# Mutating a nanobody against a DUF3168 domain-containing protein

The target was a DUF3168 domain-containing protein from Pseudomonadota: MSAERSFHAALLAGLRAGLGAQVNAIVQGPSATAAAPYVELGELLAGDWSTKDAAGRELRSLVLIRDGSDVPDRAQALGDAAEAALSSLGPALGDWRLVSLVLIRRRLVRERPGWLVLLEHRARLLAG

The starting binder was a nanobody (VHH): QVQLQESGGGLVQPGGSLRLSCAASGSTFSDNIMGWYRQAPGKQRELVAAIFPNGNTHYADSVKGRFTISRDNAKNTVYLQMNSLKPEDTAVYYCTAISIATGKEYWGQGTQVTVSS

Here is the predicted structure of the unmutated complex.
Amino acid sequence: MSAERSFHAALLAGLRAGLGAQVNAIVQGPSATAAAPYVELGELLAGDWSTKDAAGRELRSLVLIRDGSDVPDRAQALGDAAEAALSSLGPALGDWRLVSLVLIRRRLVRERPGWLVLLEHRARLLAG
Amino acid sequence: QVQLQESGGGLVQPGGSLRLSCAASGSTFSDNIMGWYRQAPGKQRELVAAIFPNGNTHYADSVKGRFTISRDNAKNTVYLQMNSLKPEDTAVYYCTAISIATGKEYWGQGTQVTVSS
């Protein structure tokens, strides 16, 4: 399985375990039917990160958390849960080893109605 | 593949306690996210608790402070200690394992917990 597929599976597993009790859905890409609160997996970007000794990939992921409340408290709590769940992933991801998973940016965005939390992570994976 | 077998369910009075156990067979137990779901009559399954390989735990708001999930990797077993039980906790409780490597979910057959006076 490719690094991209392995990491995508790990994202889903972690988000289900960490937030599944608190959200109505975890969807891959935009959904016209998901009811807030829900989590959306956004873009996954991939680049080479190979070393002399191993194939490697650097991945950028975007996780979107939408809540419908007029105050941001639940969206922020869900963001905290998502960060905690993702930080607990690894190190083994199938044929790949998760070397690092780093939060690059977290944003809180006012939507009408509700709130959006965006989490952008950078993952570095090596084969073996 | 992972096979899961729950035990420890039963009838208990409100305010009582139960400890559920789930024995797992198959390779890589220590690399799976282990968890408990429950399903009450007429309701959808809901996540109760999860424990990650590194020991981090997550709980549904309705059970925080009352339920504790733990794992014993040497025995390939996950536990759910349920204290201060309420009638609302009545459900079939399912042990789950989620492979971080593949995202594949494995489910036990369930154990009934009934909280009634």

Residues are numbered sequentially along each chain, not by an antibody scheme. All structures and outcomes here were computed, and none was tested experimentally.

The site was a largely helical surface rich in alanine and glycine. The binder's I33, I98 and I100 covered the target's A10, A13 and A17, while its F52, N56 and H58 reached a second helix at A85 and S88. Each trial was compared with the parent sequence, the best design up to that point.

## Trial 1: G103->A

The binder's G103, in CDR3, only grazed the target's A9 and R16. The predicted change in binding was an increase, and the mutant became the parent sequence.

A103 rested against the target's L12 and A13, and its backbone hydrogen-bonded to R16. In CDR2, N54 gained a hydrogen bond to the target's S88 backbone, and H58 bonded to S88 and the A84 backbone. The added methyl probably filled a small gap and steadied the loop.

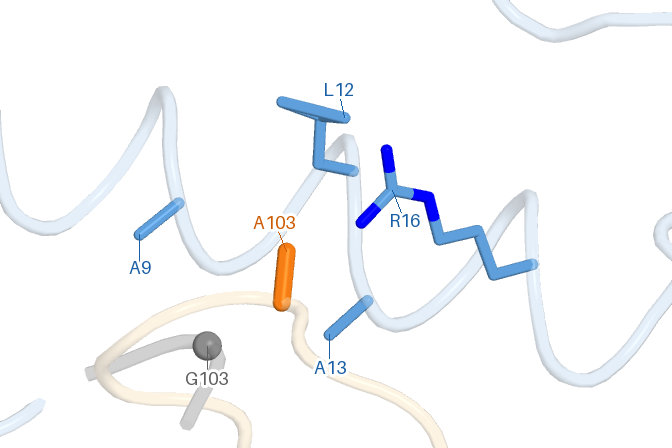
G103->A beside the target's A9, L12, A13 and R16, with the old side chain gray, the new one orange and target residues blue. These views use one predicted model apiece and draw its polar contacts as dashes; some don't hold up in repeat predictions, and the text doesn't count them.

## Trial 2: N54->W

N54, in CDR2, hydrogen-bonded to the backbone of the target's S88 and G90. With tryptophan in its place, predicted binding appeared greatly diminished.

No reliable pose emerged. A large indole was probably a poor substitute for a compact amide lying against exposed backbone.

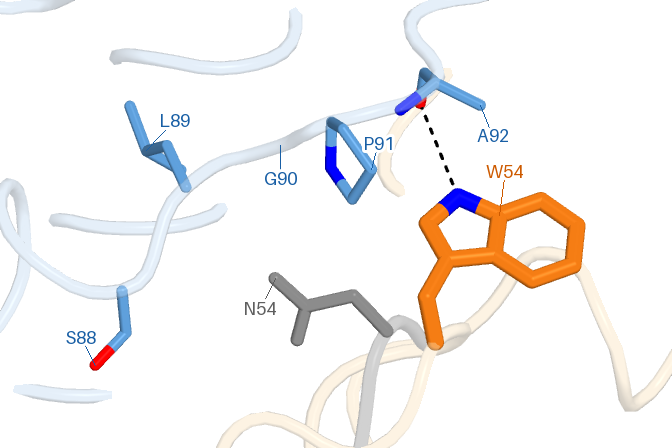
N54->W near the target's S88, L89 and G90.

## Trial 3: I98->F

I98, in CDR3, lay against the target's A13, R16 and A17. The modeled mutation appeared to impair binding severely.

The mutant could not be placed on the target with confidence. A rigid aromatic ring may have been too bulky this close to the helix.

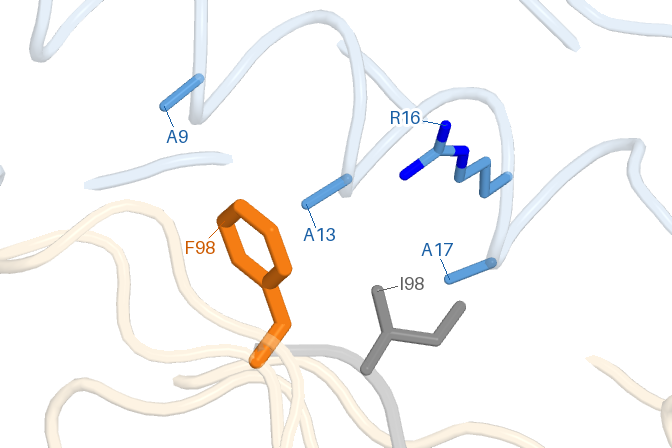
I98->F near the target's A13, R16 and A17.

## Trial 4: A103->I

A103 touched the target's L12 and A13 and bonded through its backbone to R16. The computed outcome of changing it to isoleucine was a steep decline in binding.

The binder had no dependable pose. The space that accepted a methyl was probably too shallow for a larger, branched side chain.

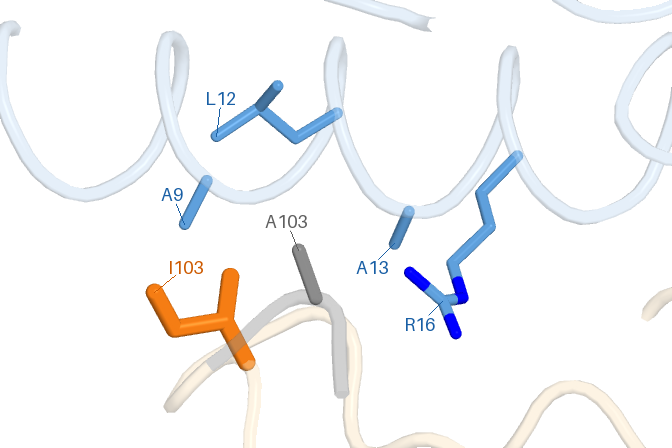
A103->I near the target's A9, L12, A13 and R16.

## Trial 5: H58->N

H58, in CDR2, leaned on the target's A84 and S88, hydrogen-bonding to S88 and the A84 backbone. Honestly, the mutant looked like a major improvement in predicted binding, and it became the parent sequence.

The pose shifted. N58 sat against the target's G18 and hydrogen-bonded to Q22 and the backbone of A17 and G18. Framework residue L47 settled onto the target's A17, G20 and A21, while Y37 lost its contacts with A17 and A21, and N54 its bond to the S88 backbone. Helix ends expose carbonyl groups, and the short amide seemed well placed to meet them.

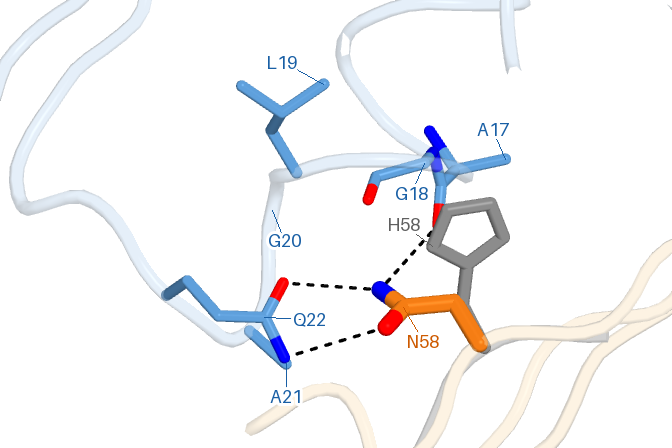
H58->N near the target's A17, G18 and Q22, with the old binder laid onto the new pose.

## Trial 6: I98->L

In the new pose, I98 contacted only the target's A13. Predicted binding rose with leucine, so this mutation was carried forward too.

L98 also touched only A13, so the contacts did not explain the gain. Leucine is the same size but branches farther from the backbone, which may have eased the fit.

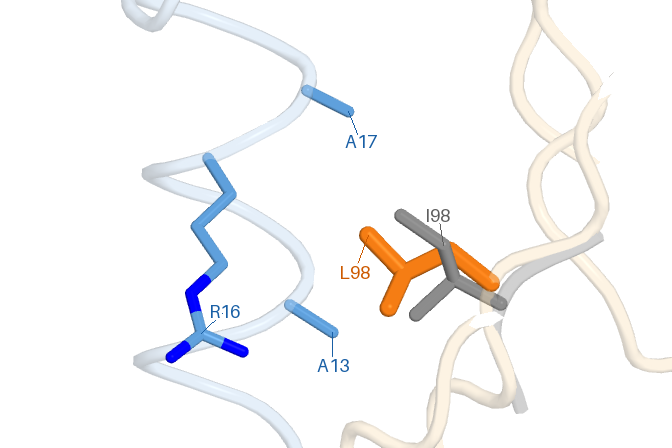
I98->L near the target's A13, R16 and A17.

## Trial 7: A103->T

A103 now nestled against the target's A9 and L12, still bonded to R16. In the presence of threonine, modeled binding appeared much weaker.

T103 kept only the A9 contact. The binder's I33 lost the target's A13 and I100 lost A10, although A101 gained contact with A92 and a backbone bond to G94. Even this modest branch probably pushed CDR3 away from the helix.

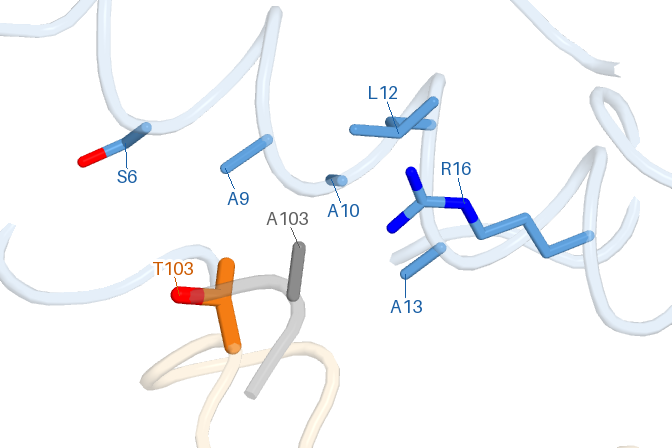
A103->T near the target's A9, L12, A13 and R16.

## Trial 8: L98->F

L98 rested on the target's A13. Modeled in this parent sequence, phenylalanine appeared to impair binding.

F98 reached the target's A9 as well as A13, and I100 picked up L93. However, I100 lost its backbone bond to the target's A10, I33 lost A17, and A101 lost L93. The ring seemed to make room by displacing its neighbors, consistent with trial 3.

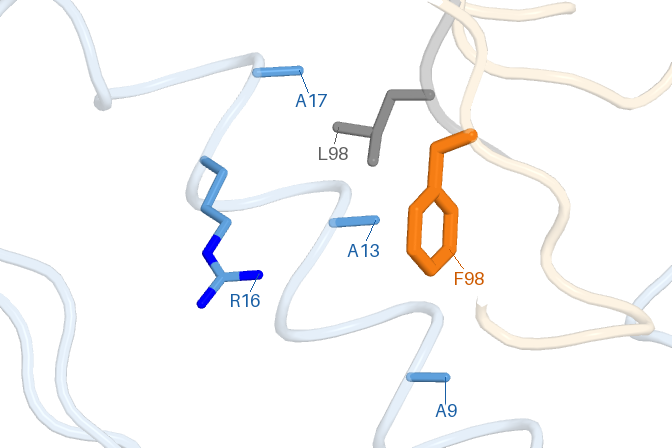
L98->F near the target's A9, A13 and A17.

## Trial 9: N58->Q

N58 hydrogen-bonded to the target's Q22 and the backbone of A17 and G18. Lengthening it by one methylene brought a sharp decline in computed binding.

Q58 still touched G18 but made none of those bonds, and the binder's Y59 lost its backbone bond to Q22. The amide apparently needed asparagine's exact reach.

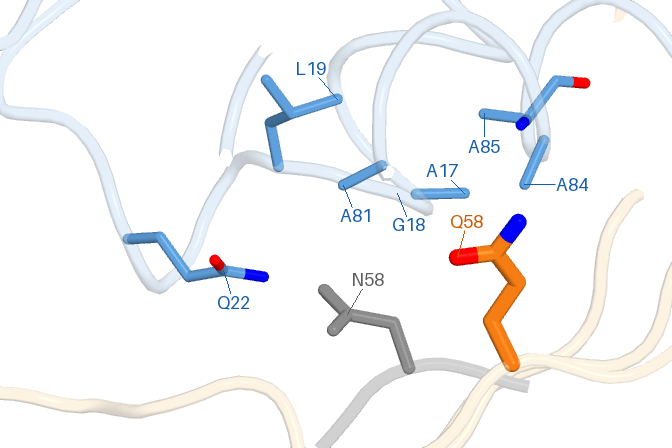
N58->Q near the target's A17, G18 and Q22.

## Trial 10: A101->I

A101, in CDR3, lay against the target's L93. The mutant looked like a long step backward in predicted binding.

I101 touched the target's G94 instead. The larger side chain may not have fitted beside L93, though that exchange alone hardly explained so large a drop.

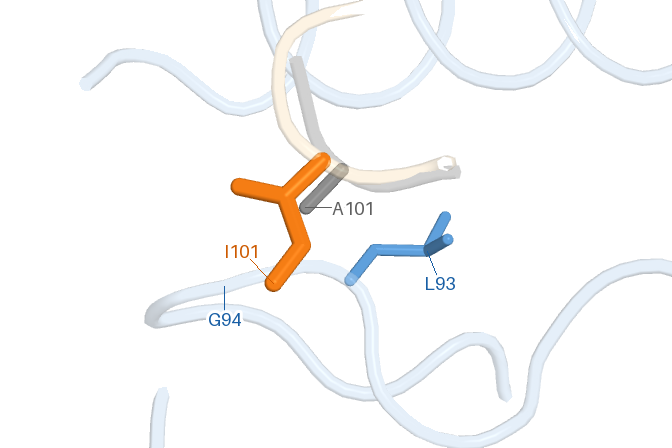
A101->I near the target's L93 and G94.

## Trial 11: F52->Y

F52, in CDR2, bridged two target helices, covering G14, A17 and G18 on one and A85 and S88 on the other. The predicted change in binding was a decrease.

Y52 kept A17, A85 and S88, but replaced its packing on G14 and G18 with hydrogen bonds to their backbone. Those bonds probably did not repay the cost of burying a hydroxyl where a plain ring had fitted closely.

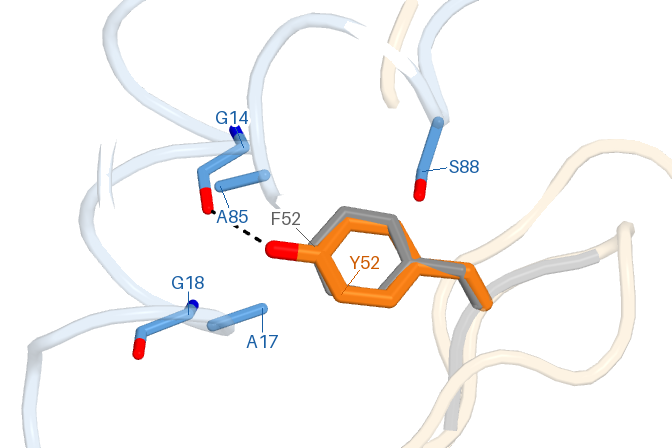
F52->Y among the target's G14, A17, G18, A85 and S88.

## Trial 12: T102->V

T102, in CDR3, just brushed the target's A9. With valine there, computed binding appeared strongly diminished.

V102 made no lasting contact. I100 lost its backbone bond to the target's A10, A101 lost L93, and A103 lost A9. Since valine resembles threonine in shape, the missing hydroxyl may have been supporting the loop's conformation.

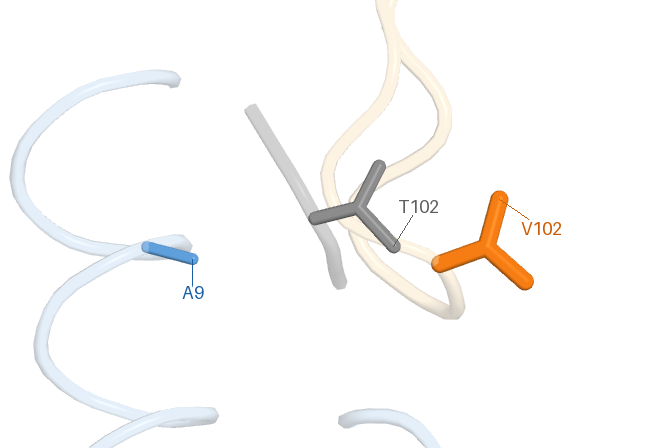
T102->V near the target's A9.

## Trial 13: Y59->Q

Y59, in CDR2, hydrogen-bonded through its backbone to the target's Q22. The modeled substitution appeared to leave binding essentially unaffected, and the parent sequence was kept.

Q59 made the same bond, which presumably did not depend on the aromatic ring.

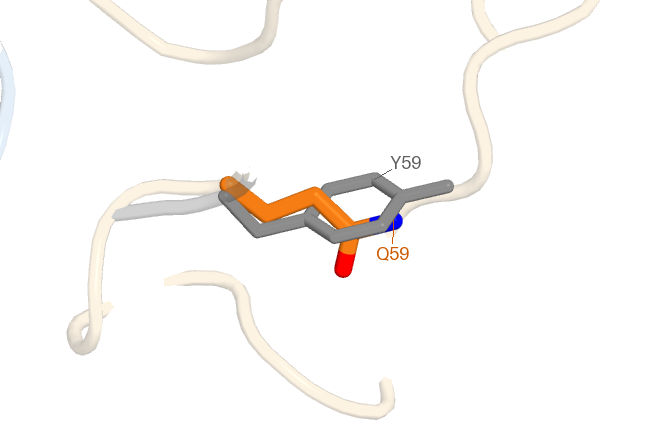
Y59->Q, with no target residue close enough to be drawn.

## Trial 14: A103->Q

A103 held its contacts with the target's A9, L12 and R16. The computed outcome of introducing this longer, unbranched side chain was a large decline in binding.

Q103 retained only A9. Together with isoleucine and threonine, it suggested that size, more than polarity or branching, was the limit here.

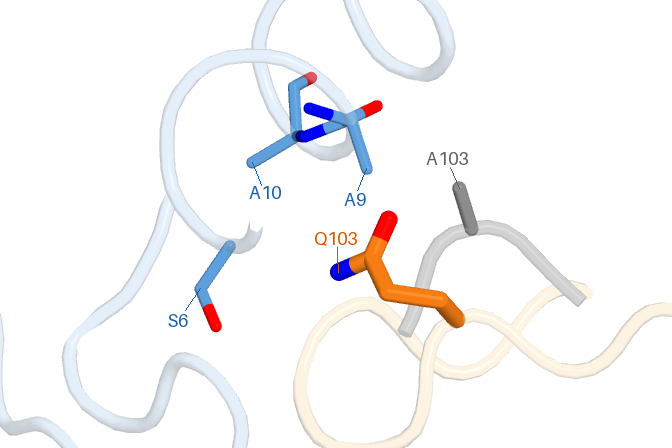
A103->Q near the target's S6, A9 and A10, with the old binder laid onto the new pose.

## Trial 15: Y59->I

Y59 still met the target only through its backbone bond to Q22. In predicted binding, the mutant looked like a wash, and it was not carried forward.

I59 preserved the bond. Polar and aliphatic replacements behaved alike, so this side chain probably contributed little.

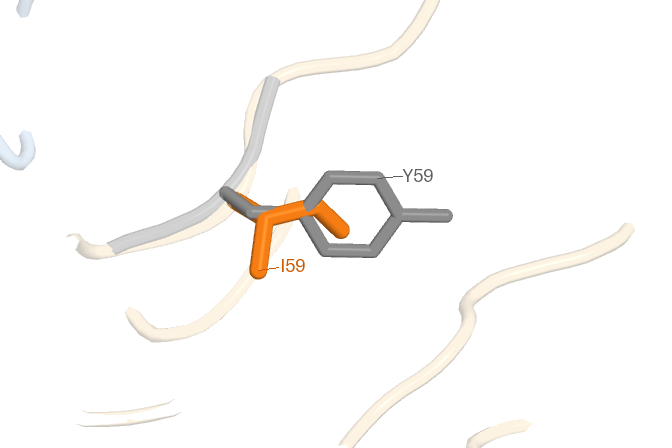
Y59->I, with no target residue near enough to be shown.

## Trial 16: F52->Q

F52 spanned the target's G14, A17, G18, A85 and S88. The predicted change in binding was a large decrease.

No trustworthy pose was found. A flexible, polar side chain probably could not replace the flat, nonpolar surface that had joined the two helices.

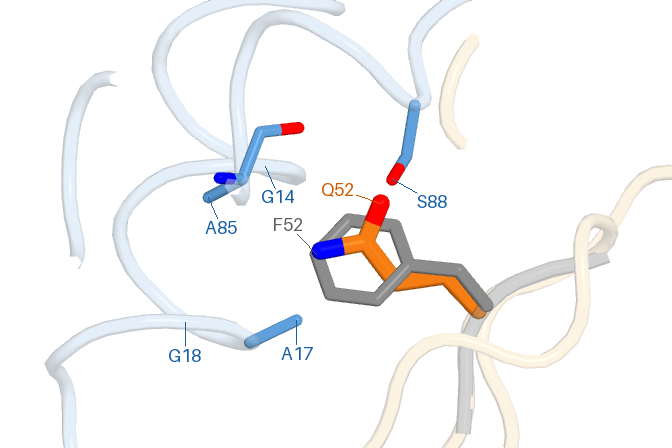
F52->Q among the target's G14, A17, G18, A85 and S88.

## What this target wants from a binder

The best design came from trial 6 and carried H58->N/I98->L/G103->A. Its interface was modeled with confidence, and its predicted binding was far better than that of the starting nanobody.

Its sequence was: QVQLQESGGGLVQPGGSLRLSCAASGSTFSDNIMGWYRQAPGKQRELVAAIFPNGNTNYADSVKGRFTISRDNAKNTVYLQMNSLKPEDTAVYYCTALSIATAKEYWGQGTQVTVSS

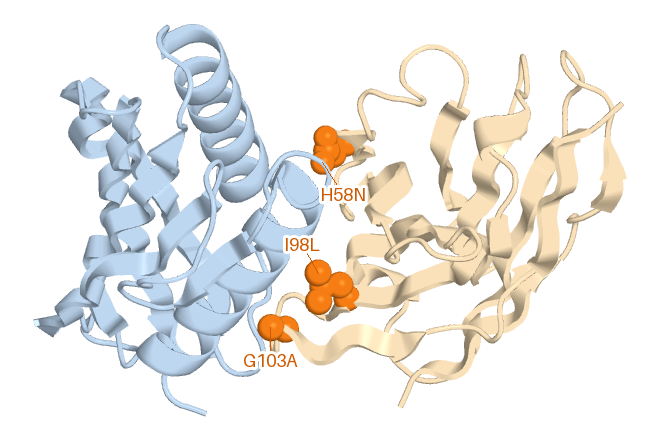
The whole final complex, with the target pale blue, the binder pale orange and the side chains that differ from the start as orange spheres.

The predictions favored close, mostly nonpolar packing on the target's small side chains. In CDR2, that meant an unsubstituted aromatic ring at 52 between the two helices, backed by short amides: N58 bonding to the target's A17, G18 and Q22, and N54 and N56 to S88. Position 59 contributed through its backbone and tolerated both replacements. The binder's I33, L47 and A50, never mutated, surrounded the target's A17.

In CDR3, the predictions favored leucine at 98 over the target's A13, alanine at 101 against L93, and alanine at 103 beside A9 and L12. Threonine at 102 seemed to support the loop, including I100's backbone bond to the target's A10.

They disfavored extra bulk at 54, 98, 101 and 103, a longer amide at 58, polar groups at 52 and loss of the hydroxyl at 102. A new contact did not ensure better predicted binding when it came at the expense of existing ones.